Designing a minibinder for a phage tail tube protein domain

A glutamate on one of the target's strands sits where charged and oily chemistry meet: in the starting model, an arginine, a tyrosine, a phenylalanine and a leucine from the binder all gather around it. The target is a lambda phage tail tube protein N-terminal domain-containing protein from Aurantimonadaceae, and the binder is a helical protein of 93 residues. Every structure and outcome here is a computed prediction, untested by experiment.

Target sequence: MAKVGKGTKLFVGPAATVQNPALAAYTAVTGTSWKQVAKLKEFGEIGEGSREVVKDELLDEDNVSKFKGVNDPGSTTVKVQREPADAGQLAMKAAVQTDAPLLFKLVYSDGATQYFAALVVSAKNEASGANDVMMTSFELEYTGTVAEQAAA

Starting binder: DYRRLLRRWRRRRRRVLRRIRRARKRFKRNLKKNPGPNDPGYQAKLAAEFKKKLKKLYKRKYRIDKYYEPLIKRYRRRYRRRRRRRRRRRRRQ

Computed backbone of the complex, before any changes:
């Protein structure tokens, strides 16, 4: 499982109304409806400096995706350090209990943005190593294709 | 014993992943169909069924990994010590 590079941010938005939203659906979301997911540690097979790989891995459900720590091209794992009051983490945990996918955006340090819709299938809390840092792993299942927006 | 245990873990994991891939393929195929005039919310019903199946399968995958991972780590340490002893005996001969 790859670590997320510094400056990469994951935001969770409202529920998607369709399974494969077009770019306009993502860009119509107002800024206050995007909630940053605090303390993001890992995103699929995203390694340090792997923005190009992330773009490729998010584009097609049939591709073998390097995002997948579980060798599964249609899904990814998101690991965060547990932050109980964080609005983004709370939104993802709540989505485990709902049926609609959520809108997401992954914003890179240069401002380039990848949008995707995914079901939040599970959330598991685990202690990390000898220091007892609590981690939460979310399993996400992509429902559509990635929409991209270049850096401004 | 180490190699047998690792093979069993990989086999069980692959079976669950195969079921997940099949469920995804069925979901995507059915999603492409237009909803019938007598089944409003067809896509929402498909997504709910798909997610319900995925929750069971990811839970099973998690249980498999949680069972085998600590066993593999322990047996791998024993396996590595035995290989080091075999290499030392060969060098003395």
């Amino acid at each position: 499982m790859a670590k997320v590079g510094k400056g990469t941010k994951l935001f969770v938005g409202p529920a998607a109304t369709v399974q494969n939203p077009a770019l306009a659906a993502y860009t119509a979301v107002t800024g206050t409806s995007w909630k940053q997911v605090a303390k993001l540690k890992e995103f699929g097979e995203i390694g340090e400096g792997s923005r190009e790989v992330v773009k490729d891995e998010l584009l097609d459900e049939d591709n073998v995706s390097k995002f997948k720590g579980v060798n599964d091209p249609g899904s990814t794992t998101v690991k965060v350090q547990r932050e109980p009051a964080d609005a983004g983490q709370l939104a993802m945990k709540a989505a485990v209990q709902t049926d609609a996918p959520l809108l997401f955006k992954l914003v890179y340090s240069d401002g380039a943005t990848q949008y995707f819709a995914a079901l939040v299938v599970s959330a598991k809390n685990e202690a990390s190593g000898a220091n007892d840092v609590m981690m939460t792993s979310f399993e996400l299942e992509y429902t559509g294709t990635v929409a991209e927006q270049a850096a401004a | 014993d180490y190699r047998r245990l690792l093979r069993r873990w990989r086999r069980r994991r692959r079976r669950v992943l195969r079921r997940i891939r099949r469920a995804r393929k069925r979901f995507k195929r059915n999603l492409k169909k237009n909803p019938g005039p007598n089944d409003p919310g067809y896509q929402a019903k498909l997504a709910a069924e798909f997610k319900k199946k995925l929750k069971k399968l990811y839970k099973r995958k998690y249980r498999i990994d949680k069972y085998y991972e600590p066993l593999i780590k322990r047996y791998r340490r024993r396996y590595r010590r035995r290989r080091r002893r075999r290499r030392r005996r060969r060098r003395r001969q």

That glutamate is target E141. From binder helix 1, R24 forms salt bridges with it and with target D72. From helix 2, F50, L54 and Y58 cover the patch around target L119, V121 and E141, while K51 hydrogen-bonds to the backbone of target A95, V96, T98 and V120. Each candidate is made from, and compared with, the baseline, meaning the best design so far. Substitutions always refer to the binder.

Problem: Do F27W and A48E help or hurt predicted binding?

Solution: They hurt, and the baseline stands. On helix 1, W27 keeps the phenylalanine's contact with target Q19 and also reaches T143. On helix 2, however, E48 puts a negative charge beside target D99, where alanine rests without one. Repulsion is a plausible cause, though the two substitutions cannot be separated.

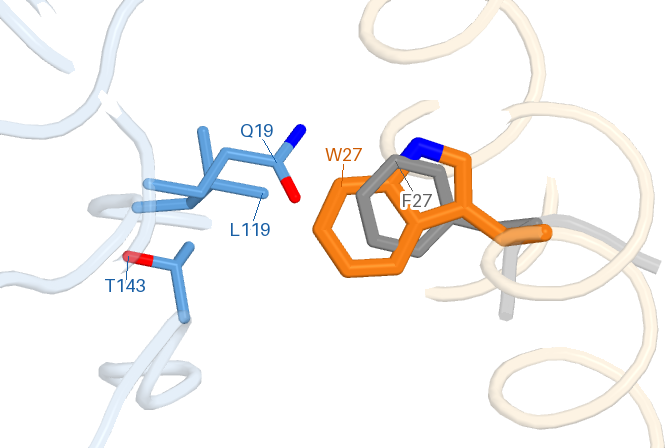
F27W beside target Q19, L119 and T143, with the old side chain gray, the new one orange and target residues blue. These views use one predicted model apiece and draw its polar contacts as dashes; a bond that most other predictions lack is treated as absent in the text.

Problem: Is the candidate with R24V and K51R predicted to be better, worse or tied?

Solution: Far worse, and it is dropped. Valine cannot make R24's salt bridges to target D72 and E141, and arginine may fit poorly among the backbone oxygens that hold K51. The candidate has no reliable placement on the target, so both ideas are inferred from the old contacts.

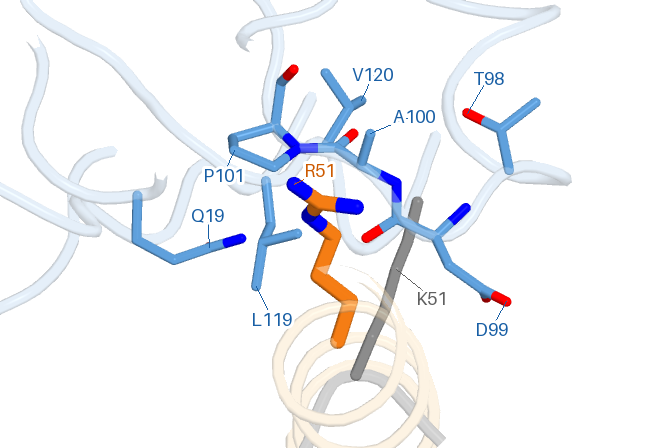
K51R, overlaid on the earlier pose, near target T98, D99, L119 and V120.

Problem: Would you expect Y2L, F50H and R87H to be favorable for binding?

Solution: The prediction is neutral, so the baseline stays. L2, at the start of helix 1, finds a new contact with target L59. H50 only grazes target L119, where phenylalanine lies against both L119 and E141, and binder position 87 has no lasting partner in either form. Gains and losses may cancel.

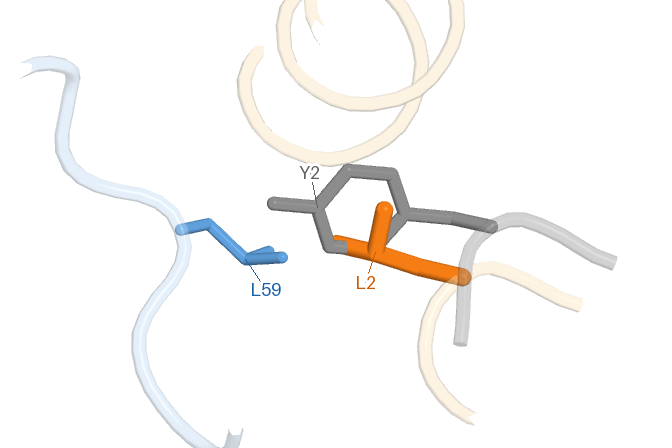
Y2L near target L59, with the old binder overlaid on the new pose.

Problem: In what direction, if any, do I20T and L54F move modelled binding?

Solution: Sharply downward, and neither is kept. Binder position 20 only brushes target D72, before and after. F54 retains leucine's contacts with target V121 and E141 and adds S75, but binder K55 loses its hydrogen bond to target V96. The ring may be too bulky here, although these modest changes hardly explain so large a fall.

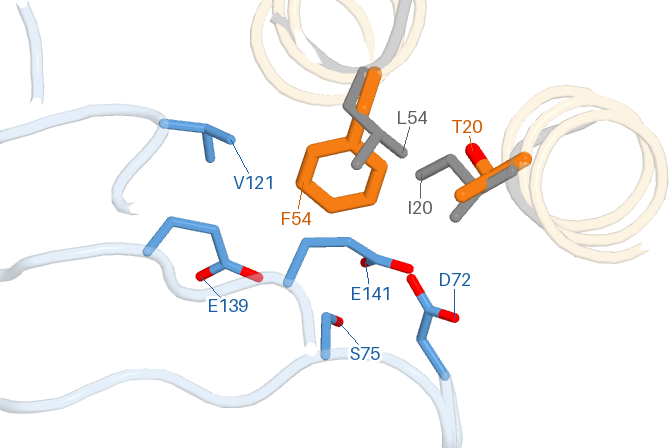
L54F and I20T near target D72, S75, V121 and E141, with the old binder overlaid on the new pose.

Problem: Is a gain, a loss or no change predicted from K28T, K51Y and L54I?

Solution: Essentially no change, and the baseline remains. Y51 trades lysine's backbone bonds for packing against target D99, P101, L119 and T143. I54 keeps target E141 but leaves V121, and T28 gives up a faint contact. The binder shifts, and its K55 now bonds to the backbone of target A95, T98 and V120, perhaps standing in for the missing lysine.

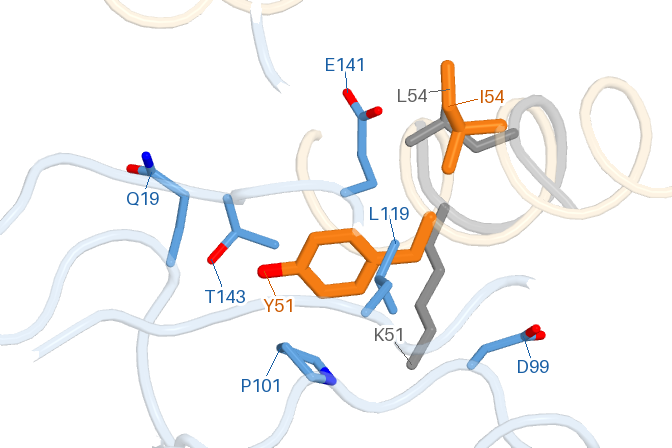
K51Y and L54I near target D99, P101, L119 and E141, with the old binder overlaid on the new pose.

Problem: Could L31F and Y62L cost the binder some of its grip?

Solution: Yes, the predicted grip loosens greatly, and both are discarded. In the baseline, L31 on helix 1 leans on target Q19, and Y62 on helix 2 skims target K124 and E126. Such light contacts do not explain the result, and the candidate's own structure is too uncertain to interpret.

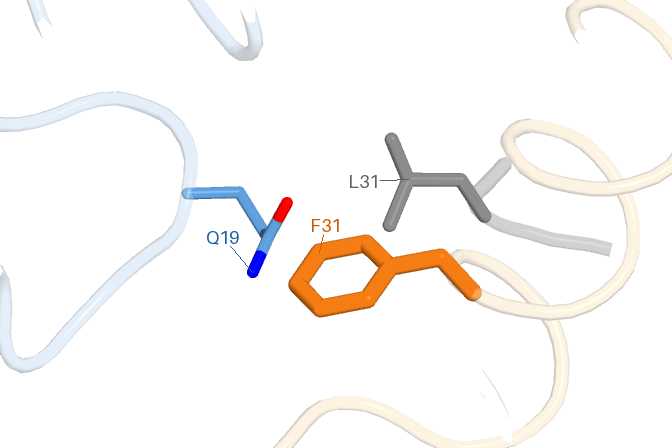
L31F beside target Q19.

Problem: Do R24M, F27Y and A48L help or hurt computed binding?

Solution: They hurt badly, leaving the baseline in place. No dependable binding arrangement emerges. Methionine removes the positive charge facing target D72 and E141, a likely penalty, but the larger side chains introduced near target Q19 and D99 could also contribute.

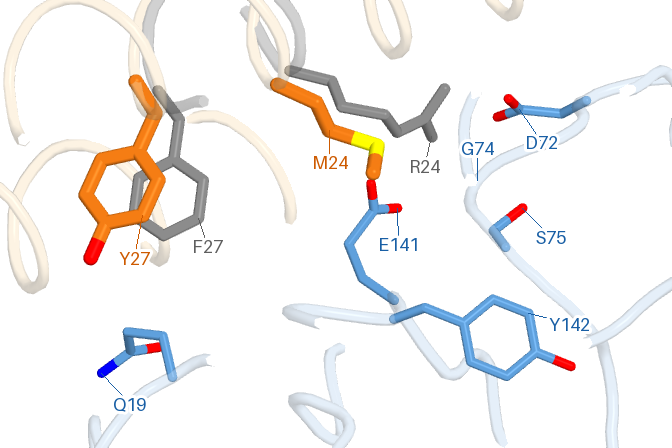
R24M and F27Y, overlaid on the earlier pose, near target Q19, D72 and E141.

Problem: Which tag suits the prediction for R13F with K51R: better, worse or tie?

Solution: Worse by a wide margin, so neither is carried forward. R13 on helix 1 makes only glancing contact with target V70, whereas K51 is well anchored to the target backbone. That casts suspicion on K51R again, but it has a companion substitution and the new contacts cannot be modelled with confidence.

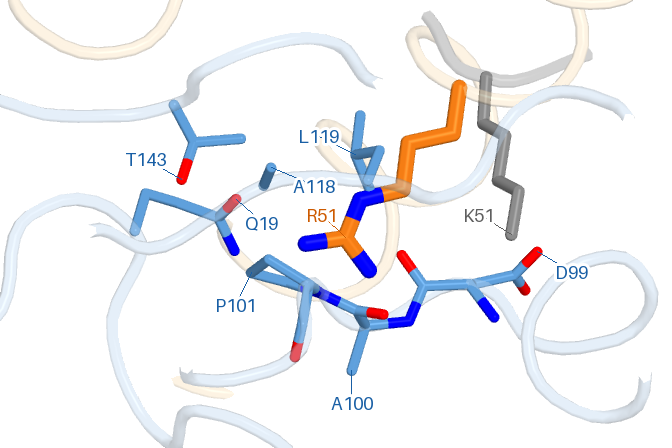
K51R, overlaid on the earlier pose, near target D99, P101 and L119.

Problem: Could you say whether Q43I with K51R is a favorable change?

Solution: It is predicted to be unfavorable and is set aside. I43 on helix 2 loses a faint contact with target Q19. R51 gains a salt bridge to target D99 and keeps backbone bonds to V96 and T98, but loses those to A95 and V120. Lysine's compact ammonium group may suit this cluster of oxygens better than arginine's broad, flat tip.

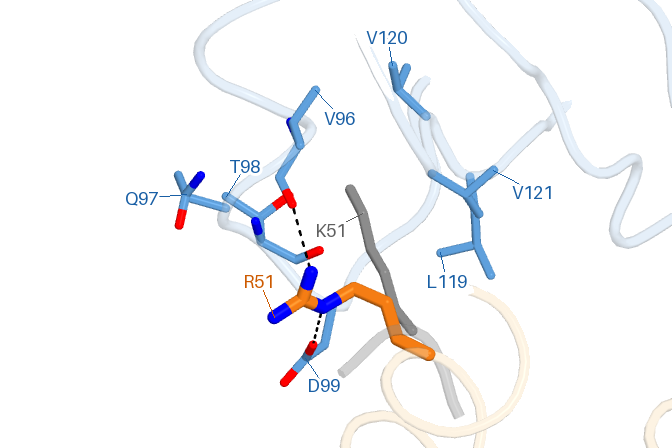
K51R among target V96, T98, D99 and V120.

Problem: Which way, if any, do I20L and K55Y move predicted binding?

Solution: It stays about level, and the baseline is unchanged. L20 is as marginal at target D72 as isoleucine. Y55 gives up lysine's bond to the backbone of target V96 but lies against V121 and S122, so packing may be a fair exchange at this position.

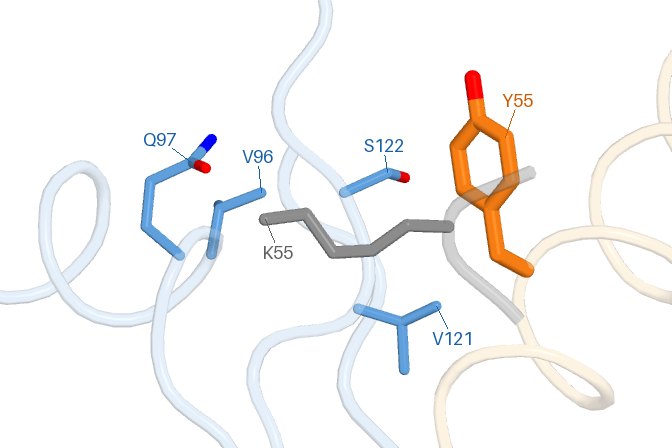
K55Y beside target V96, V121 and S122.

Problem: Gain, loss or no change from L54I and K61E?

Solution: A predicted loss, so both are dropped. I54 still meets target V121 and E141. Binder K61 on helix 2 lies just within reach of target E139, while its glutamate replacement pairs with target R51, and the binder shifts. An acid may be unwelcome near E139. L54I also appears in an earlier tie, though that does not clear it here.

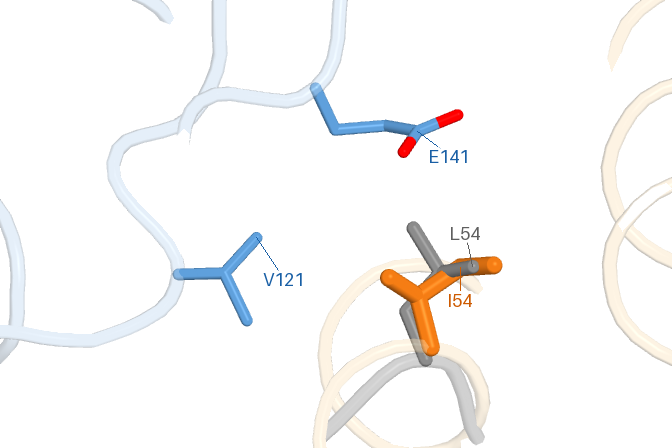
L54I beside target V121 and E141, with the old binder overlaid on the new pose.

Problem: Might K51Y and K61R weaken the binder's hold?

Solution: Yes, the modelled hold is far weaker, and the baseline stands. Tyrosine cannot reproduce K51's network of backbone bonds, while R61 preserves the charge near target E139. Since K51Y is tolerated in another combination, its cost may depend on whether binder K55 can take over. There is no trustworthy structure in which to check.

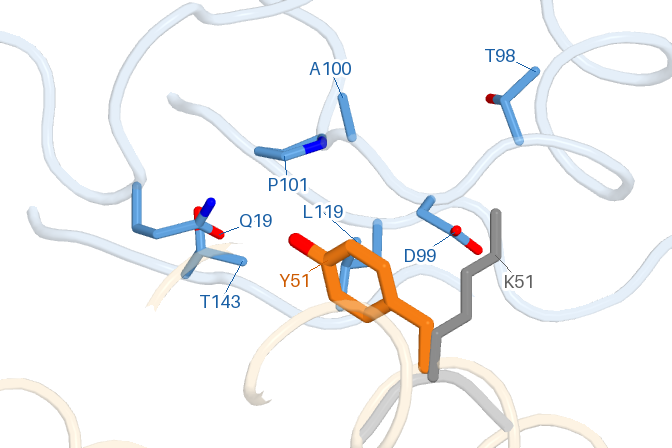
K51Y, overlaid on the earlier pose, near target D99, P101, L119 and T143.

Problem: Are R21F, A47R and K55E expected to help or hurt binding?

Solution: Neither, so none is adopted. F21 on helix 1 leaves a slight contact with target D72 to rest on V53, and R47 on helix 2 settles against target D99. E55 loses lysine's bond to target V96. The binder shifts, and new helix 1 contacts with target L59, E61 and V64 may offset the losses.

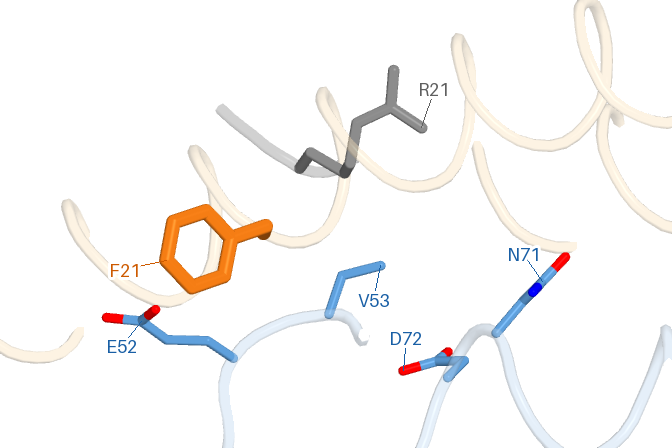
R21F near target V53, N71 and D72.

Problem: Does the candidate with Y58F and K73R come out better, worse or tied?

Solution: Better in the prediction, and it becomes the baseline. Without its hydroxyl, residue 58 loses hydrogen bonds to target S75 and E141, yet the ring stays against V121 and E139. Farther along helix 2, R73 forms a salt bridge with target E61, where lysine has no steady partner, and binder D65 now touches target K68. The extended interface may explain the gain, but neither substitution is tested alone.

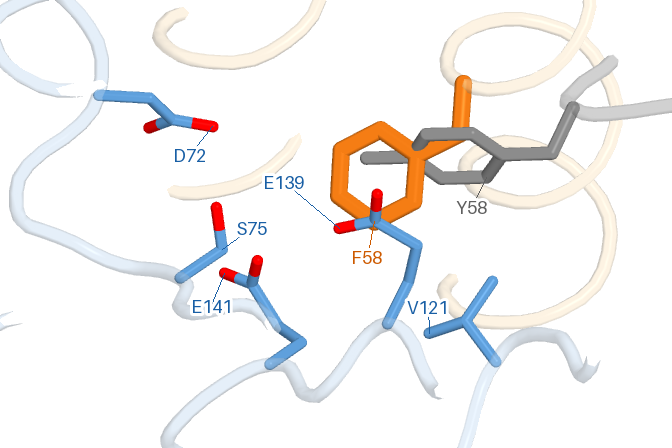
Y58F among target S75, V121, E139 and E141.

Problem: Are L17F, A47M and K66D favorable for binding the target?

Solution: Yes, they are predicted to be favorable, and all three join Y58F and K73R in the baseline. M47 reaches the hydrophobic side chains of target P101 and L119, a patch that alanine scarcely meets. D66 turns an idle helix 2 position into a salt bridge with target K124. F17 keeps leucine's contacts with target N71 and D72, while binder R21 replaces R24 as the partner of D72. Added packing and matched charges probably share the credit.

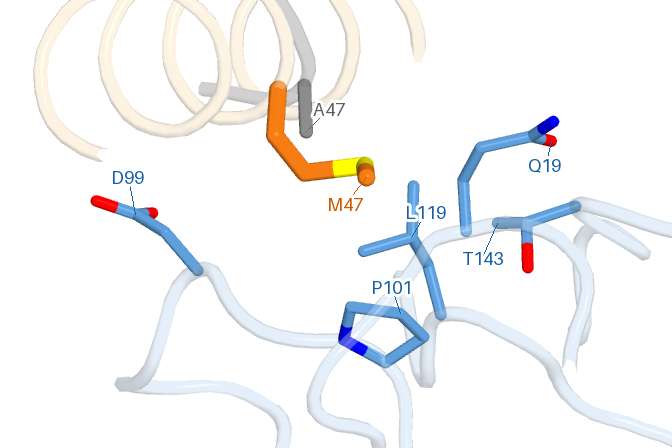
A47M near target D99, P101 and L119.

Problem: In which direction, if either, do K28Y and F50K take computed binding?

Solution: Downward, and neither is retained. In this baseline K28 pairs with target E48, and tyrosine swaps that salt bridge for a backbone bond to target T143. K50 gains a salt bridge with target E141 and a backbone bond to Y142, but both it and binder M47 lose target L119. The new polar contacts may not repay uncovering that leucine.

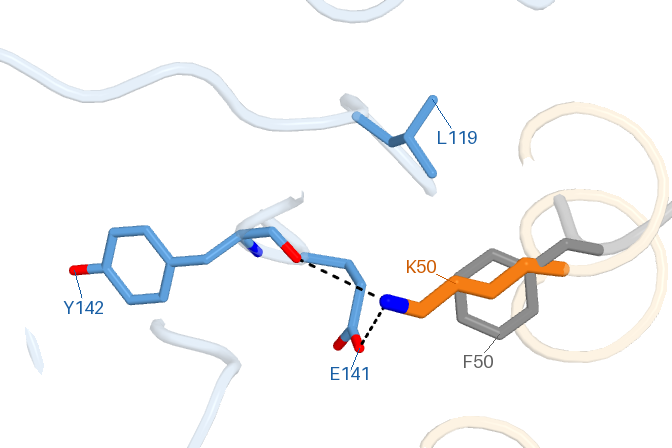
F50K beside target L119, E141 and Y142.

Problem: Do R24E, D65Y and E69D bring a gain, a loss or no change?

Solution: A large predicted loss, and the baseline holds. E24 faces target E141 with a like charge where arginine makes a salt bridge. On helix 2, Y65 leaves target K68, and the shorter D69 loses both its salt bridge to K68 and its contact with target V64. The binder shifts, and its W9 comes off target F67 and K68. Repulsion and lost pairing probably both matter.

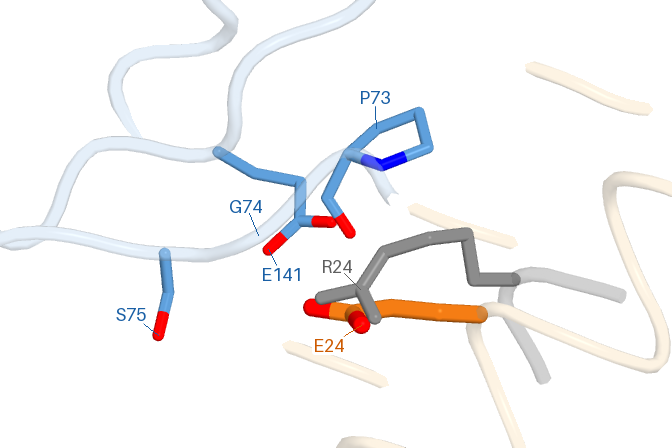
R24E near target P73, G74 and E141.

Problem: Could R7P and F50A cost the binder any grip?

Solution: Yes, the predicted grip loosens, and both are rejected. Binder position 7 has no steady target contact either way, but proline may disturb helix 1. A50 is too short to reach target L119 and E141, and binder K51 also slips off L119. Lost packing, a weakened helix or both could be responsible.

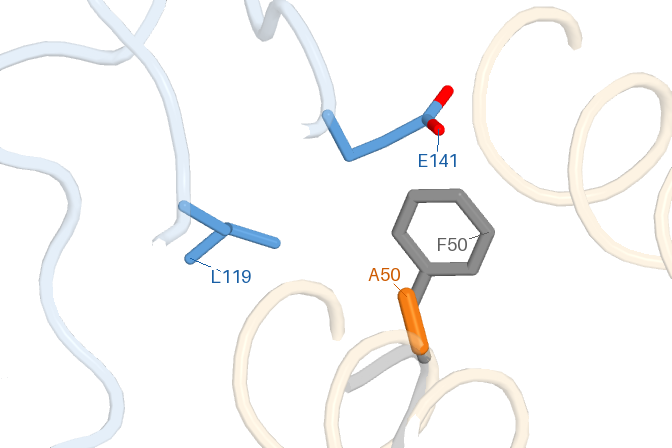
F50A beside target L119 and E141.

The best design overall carries L17F, A47M, Y58F, K66D and K73R. It is predicted to bind far better than the start, and its interface is modelled with confidence.

Final binder: DYRRLLRRWRRRRRRVFRRIRRARKRFKRNLKKNPGPNDPGYQAKLMAEFKKKLKKLFKRKYRIDDYYEPLIRRYRRRYRRRRRRRRRRRRRQ

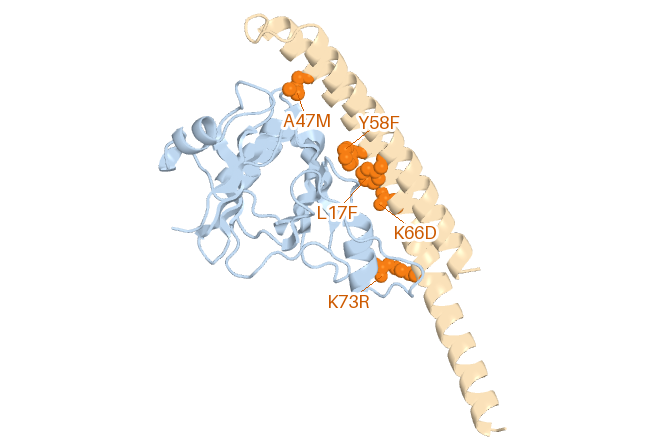
The whole final complex, with the target pale blue, the binder pale orange and side chains that differ from the start as orange spheres.

The predictions favor positive charge on helix 1 opposite the target's acids: R21 at D72, R24 at E141 and K28 at E48. Every candidate that replaces R24 fares far worse, though always alongside other substitutions. On helix 2 they favor a lysine, here K51, bonded to the target backbone around A95, T98 and V120.

Over target P101, L119, V121 and the neighboring glutamates, they favor hydrophobic side chains: binder M47, F50, L54 and F58. At position 50, histidine appears tolerable, while lysine and alanine accompany losses. Position 55 seems more forgiving. Farther along helix 2, the favored charges complement the target, with binder K61 at E139, D66 at K124, E69 at K68 and R73 at E61. Binder W9 and R13 on helix 1 cover target F67 and K68.

The predictions argue against acids facing target D99, E139 or E141, and, more tentatively, against arginine at binder position 51, a bulky ring at 54 and proline within helix 1.